The target was the cAMP-binding domain of a bacterial protein from the family that includes CRP and the regulatory subunits of cAMP-dependent protein kinases.

Target sequence: MNTFFLANTQLFRGIREDEIAELLLCLGAYERKFQKGDVVFRAGSPVDEFGLVASGSVNIVVNLYWGNSIIFGHVGKGEVFAENYAVIPGKELLCDVIACEDTHIIFLNVKHVLTTCRKGCTYHNRILQNMLRISAQKNLNMSSRMIHTASKSLRERLLSYFSEQALEHGSAHFTIPFNRQQLADYLAVNRSAMSKELSKMQAEGLITYRKNEFILKEVVHDE

Starting nanobody sequence: EVQLVESGGGLVQAGDSLRLSCTASGRTSGVNIFAWFRQAPGKEREFVSVISRRSGITDYADSVRGRFSISADSAKNTVYLQMNSLKPEDTAVYYCAVLDPRRLVDFRREESYAHWGQGTQVTVSS

Modelled complex:
């Protein structure tokens, strides 16, 4: 981990590298390592710290009583998680946070974020502004997921999701952060039915795919 | 180049107090975050305390919290470690170090610090 990497994250946007070291001390920052499958935060627990992924990734997961799971989100390098729970005193996590791979996480103390440093440093205000923007973007992304799943057939959910991925990547060729079970959980569909639909879409010439890599075939304007 | 000189070590009895000083000289522009580490005989160097001179924010190892107090003189390039209620377990060579923001890993880890003093011995007899 170094200040150049941090300066390019949304959390530290607009803060000079020499200021980041002091700010990390102000925020009570420390790093921990996790292996694939490790639980970073467990559902039902309140937290007073939030995480920034320095390397690797985590999933936000609900495990249902009968053993099924739903993935509400995926958090990659440079992104934060659990910040919304940490800022609300006593709020219990609704989901587990689970490492998807070998992962390094920087933890930040919310009390130190919400209180002004002893001398009232200006970059403390920048962190707060950045957190507000992060929270707003996450709200918009959640709205997007609701659009993908609300009152739509399985094919419509897939088309909606793939359309968004192509726009975000700026390319009809992209890799998604989910395996088949994870994608089915994300779209709230049956995995077997989804696999059959993907095969149909490929046979119809709409897509080609291999594992988590997808290519959308030439888009026909239907305006 | 920054140069760090520790002073104020010595032999004291359990329960006594001692104040260490660390003075920075040379290229001190941008020098802001100071830490104290200590190394007991046969052990690895361990974190004691850290301070930002600019903001006054501090942190402490659990083993010294409430007994040790770190401070800085804003007019001087000097950081102090006030050690109260000393125990034989506090016997060690105490090192002053300055953070290198380009090597930042964790404030409690020695790898984050680029410049070190030669150390000052503190011995606490029972």
């Amino acid at each position: 981990m170094n200040t150049f990497f941090l300066a390019n994250t949304q959390l530290f946007r607009g803060i000079r590298e020499d200021e980041i070291a002091e700010l990390l001390l102000c925020l009570g920052a420390y790093e921990r390592k996790f292996q694939k499958g490790d639980v970073v935060f467990r559902a039902g627990s309140p937290v007073d710290e939030f995480g920034l992924v320095a390397s690797g990734s985590v999933n936000i997961v609900v495990n249902l009583y009968w053993g099924n799971s739903i993935i509400f989100g995926h958090v990659g390098k440079g992104e934060v998680f659990a910040e919304n729970y940490a800022v609300i005193p006593g709020k219990e996590l609704l989901c587990d946070v689970i490492a998807c791979e070998d992962t390094h996480i920087i933890f930040l103390n919310v009390k130190h974020v919400l209180t002004t440093c002893r001398k009232g440093c200006t970059y403390h205000n920048r962190i707060l502004q950045n957190m507000l923007r992060i929270s707003a973007q996450k709200n918009l992304n959640m709205s997007s997921r609701m659009i993908h799943t609300a009152s739509k057939s399985l094919r419509e959910r897939l088309l909606s999701y793939f359309s968004e991925q192509a726009l975000e990547h700026g390319s009809a060729h992209f890799t998604i952060p989910f395996n088949r079970q994870q994608l089915a959980d994300y779209l709230a569909v049956n995995r077997s039915a989804m696999s059959k639909e993907l095969s149909k879409m490929q046979a119809e010439g709409l897509i080609t795919y291999r594992k988590n890599e997808f290519i959308l075939k030439e888009v026909v304007h239907d305006e | 180049e920054v140069q760090l000189v520790e002073s104020g070590g010595g032999l004291v009895q359990a329960g006594d107090s001692l104040r260490l000083s660390c003075t920075a000289s040379g290229r001190t522009s941008g020098v802001n975050i100071f830490a104290w580490f200590r190394q007991a005989p046969g052990k690895e160097r361990e974190f004691v305390s850290v301070i930002s001179r600019r903001s006054g924010i501090t942190d402490y190892a659990d083993s010294v919290r409430g007994r040790f107090s770190i401070s800085a003189d804003s007019a001087k390039n000097t950081v102090y470690l006030q050690m109260n209620s000393l125990k034989p377990e506090d016997t060690a060579v105490y090192y002053c170090a300055v953070l290198d923001p380009r090597r930042l890993v964790d404030f409690r880890r020695e790898e984050s610090y680029a410049h070190w003093g030669q150390g000052t011995q503190v011995t606490v007899s029972s």

The site centred on a target helix bearing the acidic Glu22 beside a nonpolar patch of Ala21, Leu24, Leu25 and Cys26. Nearby lay the N-terminal Met1 and a strand running through Tyr30, Glu31 and Arg32. Numbering is sequential along each chain, with no antibody scheme applied. All structures and outcomes here were computed predictions, with no experiment behind them.

The first mutant carried S55N in the binder's CDR2, where Ser55 hydrogen-bonded to target Glu22 through both backbone and side chain. With this mutation, the nanobody was predicted to bind worse. No reliable pose emerged, but the longer amide may have fitted poorly where the small hydroxyl had sat. The starting design remained the running best.

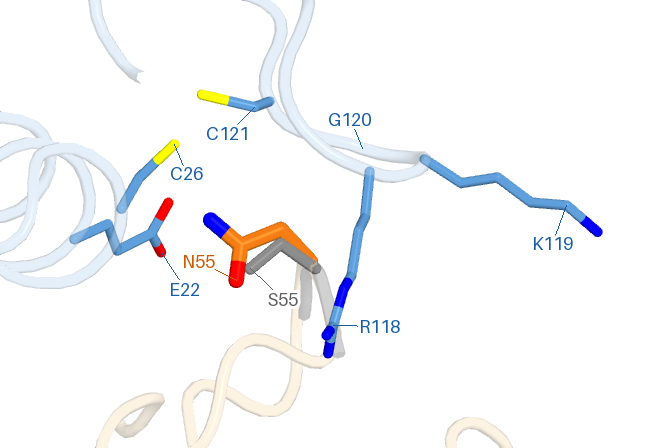
S55N is shown near target Glu22, Cys26 and Arg118, with the old side chain gray, the new one orange and target residues blue. Dashes in these pictures mark polar contacts in a single prediction; the text goes by what most predictions agree on, which may be fewer bonds.

G56P+F107G changed a CDR2 glycine whose backbone bonded to target Arg118 and a CDR3 phenylalanine resting against Ala21, Leu24 and Leu25. The modelled grip loosened, and the binder could not be placed with confidence. Either a constrained backbone or the missing ring could have been responsible.

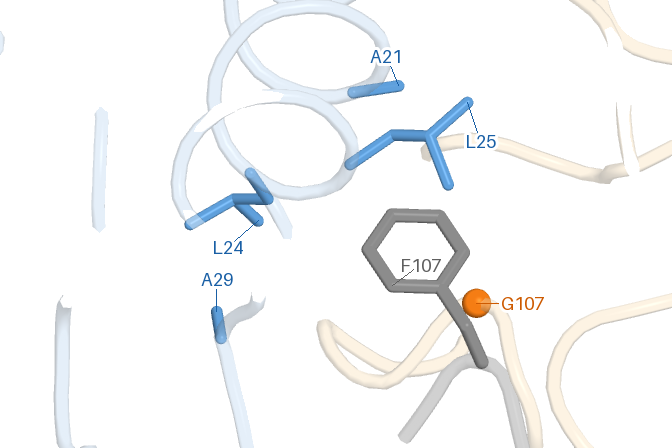
F107G is shown beside target Ala21, Leu24 and Leu25.

L104P replaced a CDR3 leucine that leaned on target Leu24. The prediction was better binding, and this became the running best. Pro104 only grazed target Met1, but neighbouring binder Val105 gained a backbone-to-backbone hydrogen bond with that residue. Proline may have helped by shaping the loop for this pairing.

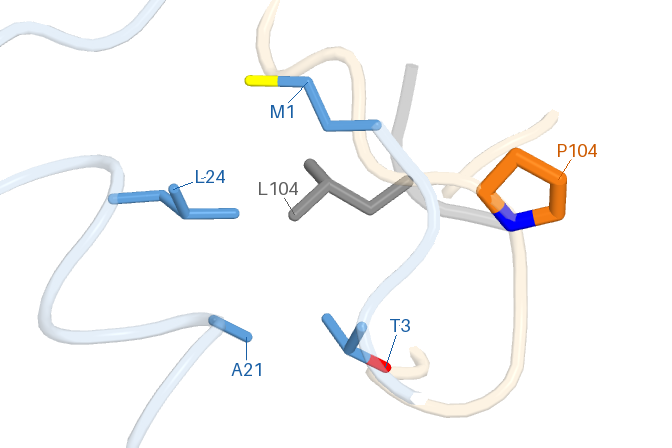
L104P is shown with target Met1, Thr3, Ala21 and Leu24.

F107I altered the binder ring that now lay on target Leu24 and Leu25. With isoleucine there, the nanobody was expected to bind far worse. Ile107 reached only Leu25, and binder Val50 lost its own contact with that leucine. This single mutation suggested that the patch needed the breadth of a phenyl ring as well as its hydrophobicity.

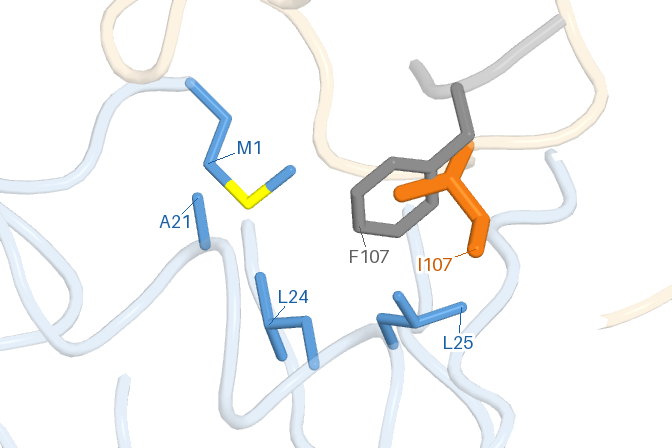
F107I is shown against target Ala21, Leu24 and Leu25.

I33F+R54D+F107Y involved all three CDRs: Ile33 sat against target Ala21 and Glu22, Arg54 formed a salt bridge with Glu22, and Phe107 covered the two leucines. The predicted grip loosened sharply, leaving no trustworthy pose. Aspartate beside Glu22 would invite repulsion, though extra bulk at 33 or a hydroxyl on the nonpolar patch might also have hurt.

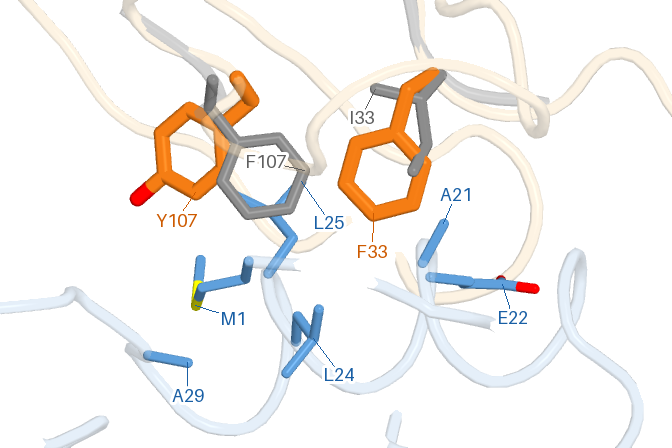
F107Y and I33F are laid onto the earlier design's pose, near target Ala21, Glu22, Leu24 and Leu25.

S52G+I57V trimmed two CDR2 residues, a serine hydrogen-bonded to target Glu22 and an isoleucine touching Leu25 and Cys26. The computed verdict was better binding, and both mutations were kept. Val57 held the same contacts, while Gly52 made little contact. Binder Arg54 lost its salt bridge, but its backbone and that of Arg53 now bonded to Glu22. Removing the serine side chain plausibly let the carboxylate settle against the loop's amide groups.

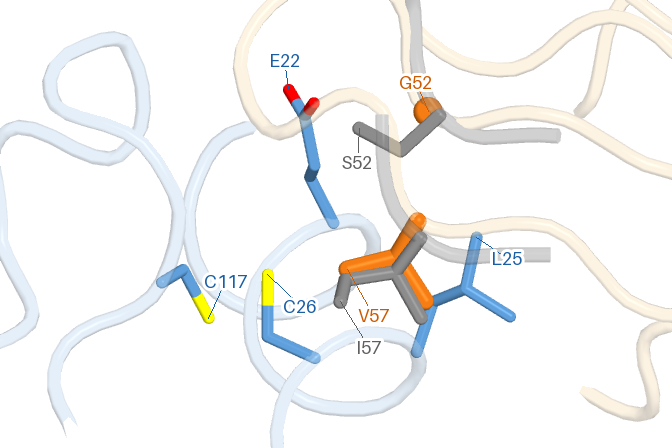
I57V and S52G are shown with target Glu22, Leu25, Cys26 and Cys117.

N32Y+I33L fell in CDR1, where Asn32 brushed target Asp18 and Glu22, and Ile33 contacted Ala21 and Glu22. With these mutations, binding was predicted to be far worse. Tyr32 bonded to Asp18 and Leu33 additionally reached Leu25, but in CDR3, Pro101 left Asp18 and Val105 lost its bond to Met1. The gains in one loop seemed to come at another's expense.

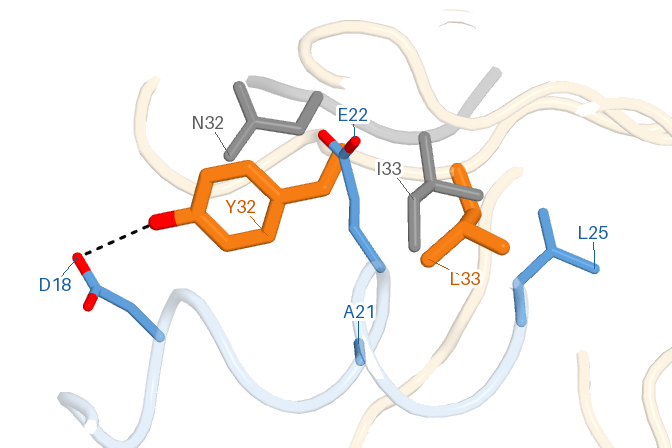
I33L and N32Y are shown beside target Asp18, Ala21, Glu22 and Leu25.

V105L+F107L replaced the valine that bonded to target Met1 and touched Leu24, along with the phenylalanine on the helix. The modelled hold weakened greatly. Leu105 lay against target Asn2, Thr3 and Leu24 without the backbone bond, and Leu107 reached only Leu25. This echoed F107I, although the mutation at 105 may have shared the blame.

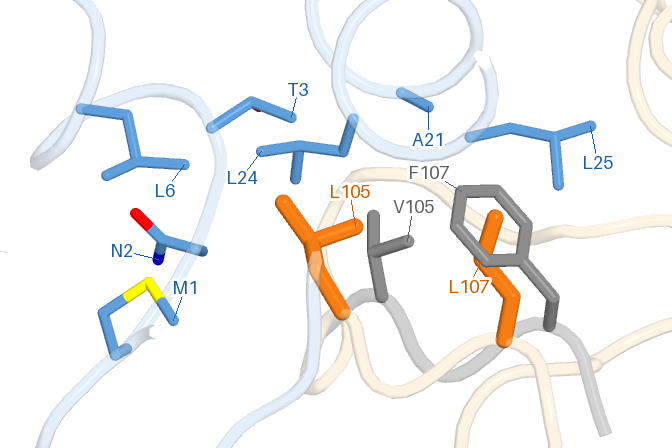
V105L and F107L are shown among target Met1, Asn2, Thr3, Leu24 and Leu25.

R54N+P104W exchanged an arginine that held target Glu22 but sat near the like-charged Arg16, and the proline that skimmed Met1. The prediction came out better, making this the running best. The pose shifted. Trp104 bonded to the Met1 backbone and spread across target Met1, Thr3, Leu24, Ala29, Tyr30, Glu31 and Ile106. Binder Val105 switched its backbone pairing from Met1 to Glu31, binder Asp106 met Tyr30, and Asn54 added a side-chain bond to Glu22. The indole, bridging helix and strand, was the likelier contributor, but it was not tested alone.

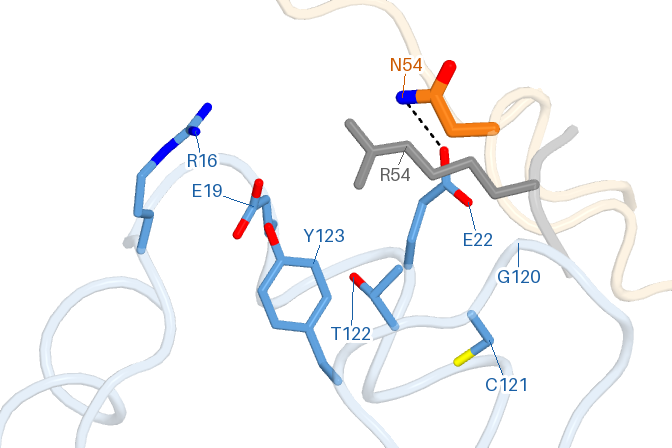
R54N is shown with target Arg16, Glu19 and Glu22.

G52D+N54A+V57P reworked CDR2, where Gly52 lay close to target Glu22 and Leu25, Asn54 bonded to Glu22, and Val57 rested on Leu25 and Cys26. So altered, the nanobody was expected to bind far worse. Its placement was too uncertain to read contacts from, but an acid beside Glu22 or a proline distorting the loop could have undone that anchor.

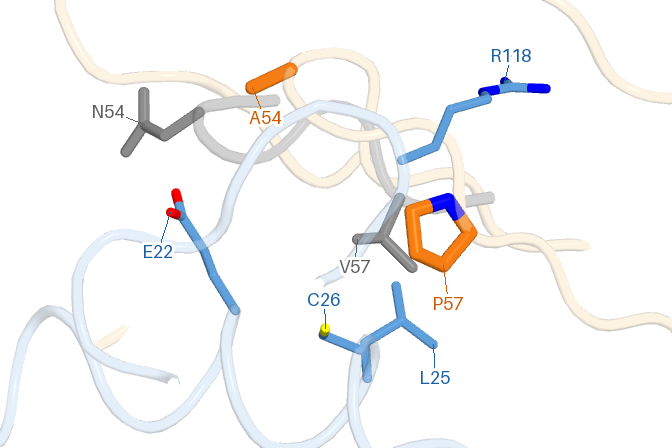
V57P and N54A are shown near target Glu22, Leu25 and Cys26.

N54R+W104V changed the asparagine on target Glu22 and the tryptophan spanning helix and strand. The computed grip slackened markedly. Arg54 kept the backbone bond to Glu22 and found a salt bridge with target Glu19, but Val104 made only glancing contacts, and binder Val105 lost its pairing with Glu31. The new ion pair apparently could not make up for the lost packing.

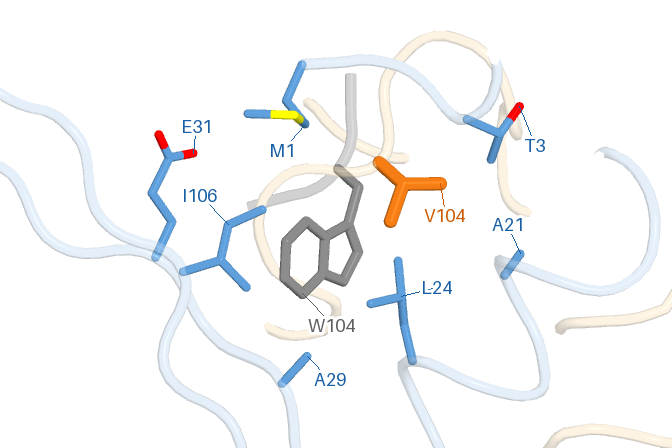
W104V is shown with target Met1, Leu24, Ala29, Glu31 and Ile106.

N54K+R102E+V105T replaced that same asparagine, a CDR3 arginine that bonded to the backbone of target Asn2 and touched Phe4, and the valine paired with Glu31. The call was better predicted binding, and all three entered the running best. Lys54 kept only the backbone bond to Glu22, Glu102 scarcely reached Met1, and Thr105 preserved the Glu31 pairing. These contacts did not explain the gain.

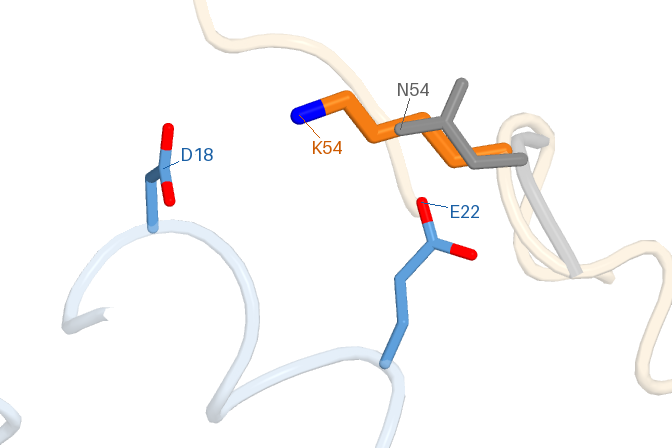
N54K is shown beside target Asp18 and Glu22.

N32Y+W104V altered an asparagine at the fringe of target Glu22 and the tryptophan lying across Met1, Leu24, Ala29, Tyr30, Glu31 and Ile106. With both in place, the nanobody was predicted to bind far worse. Tyr32 leaned on Glu22, but Val104 retained only Leu24. Binder Pro101 lost a backbone bond to Met1, and binder Asp106 a salt bridge to Arg32. Valine again looked too small to keep CDR3 seated, though N32Y had also appeared in an earlier losing mutant.

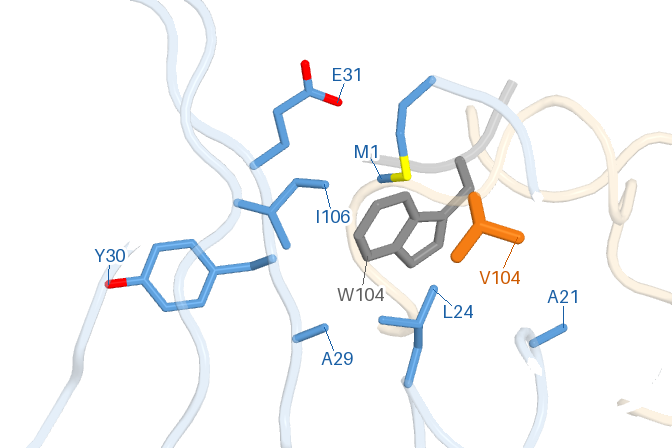
W104V is shown against target Met1, Leu24, Tyr30, Glu31 and Ile106.

K54S+E102P+R109Y changed the lysine whose backbone held target Glu22, the glutamate near Met1, and a CDR3 arginine close to the like-charged target Arg32. The predicted grip became much looser. Ser54 kept the backbone bond, Pro102 bonded to target Thr3, and Tyr109 found no stable partner. Binder Ser55 lost its side-chain bond and packing with Glu22, and Pro101 its bond to Met1. Those losses may have outweighed both the new contacts and the relief of repulsion.

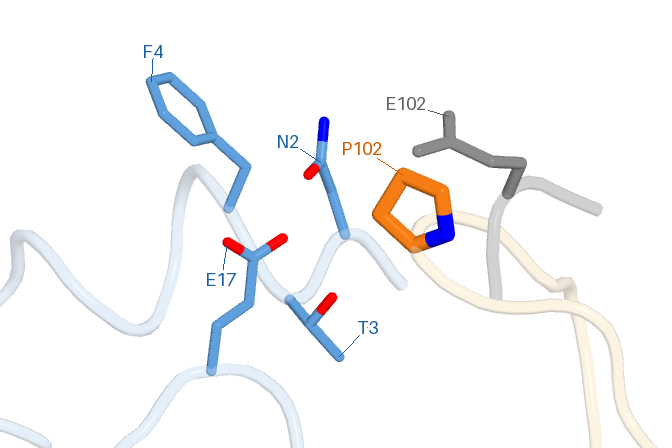
E102P is shown near target Asn2, Thr3 and Phe4, with the old binder laid onto the new pose.

G56R+W104I+T105R replaced a glycine in light contact with target Glu22, the broadly packed tryptophan, and the threonine paired with Glu31. The computed result was far worse binding. Arg56 only brushed target Arg118, while Ile104 bonded to Met1 and touched Ala21 but did not reach the strand. Arg105 kept the pairing, yet brought its charge near target Lys33. Reduced packing and repulsion probably both counted.

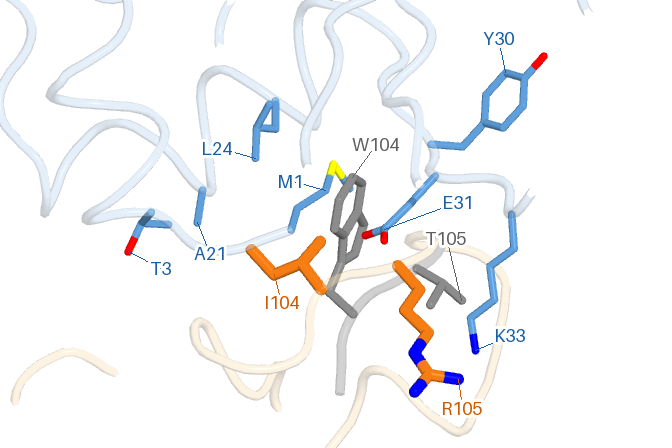
W104I and T105R are shown with target Met1, Ala21, Glu31 and Lys33.

I51V+S55T+T105N changed a CDR2 isoleucine at the edge of target Leu25, the serine bonded to Glu22, and the threonine on Glu31. With these mutations, binding was expected to be far worse. The new residues kept those contacts, and Thr55 added a backbone bond to target Arg118. However, binder Trp104 drew away from Glu31 and Ile106, and Pro101 lost its bond to Met1, suggesting that even modest substitutions could unsettle CDR3.

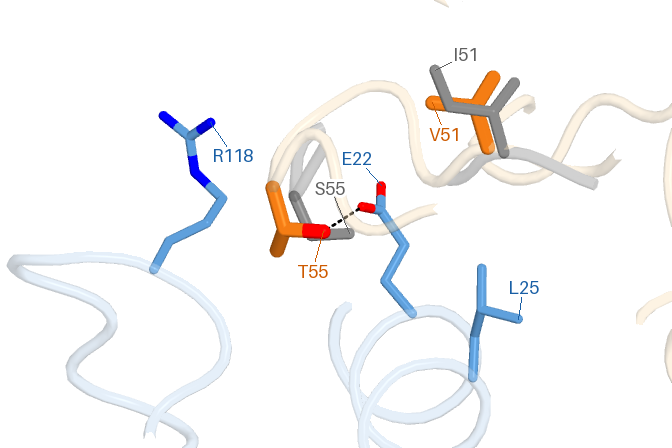
S55T and I51V are shown beside target Glu22, Leu25 and Arg118.

The best design overall therefore carried S52G+R54K+I57V+R102E+L104W+V105T. It was predicted to bind far better than the starting nanobody, with a confidently modelled interface.

Final sequence: EVQLVESGGGLVQAGDSLRLSCTASGRTSGVNIFAWFRQAPGKEREFVSVIGRKSGVTDYADSVRGRFSISADSAKNTVYLQMNSLKPEDTAVYYCAVLDPERWTDFRREESYAHWGQGTQVTVSS

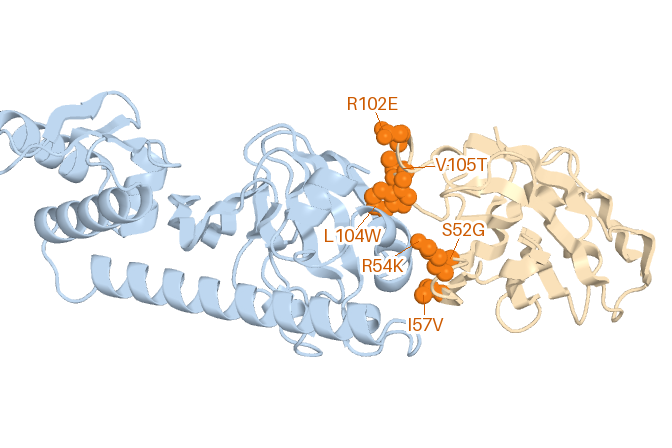
The whole final complex is shown with the target pale blue, the binder pale orange and the side chains that differ from the start as orange spheres.

Taken together, the predictions favored a binder that held target Glu22 with CDR2 and laid two aromatic CDR3 side chains on the adjoining surface. Around Glu22, they favored glycine at 52, serine at 55 and a backbone hydrogen bond from 54, where arginine, asparagine and lysine could all serve. The binder's aliphatic Ile33, Val50 and Val57 covered the helix, with Phe107 on target Leu24 and Leu25. Trp104 reached from helix to strand, flanked by backbone bonds from Pro101 to target Met1 and Thr105 to Glu31, and by the salt bridge from Asp106 to target Arg32.

The predictions argued most directly against asparagine at 55 and isoleucine at 107. From combined mutants, and so less certainly, they also disfavored the other replacements tried for Phe107, valine or isoleucine in place of Trp104, acids or prolines in CDR2, bulky aromatics at 32 and 33, and positive charge near target Lys33.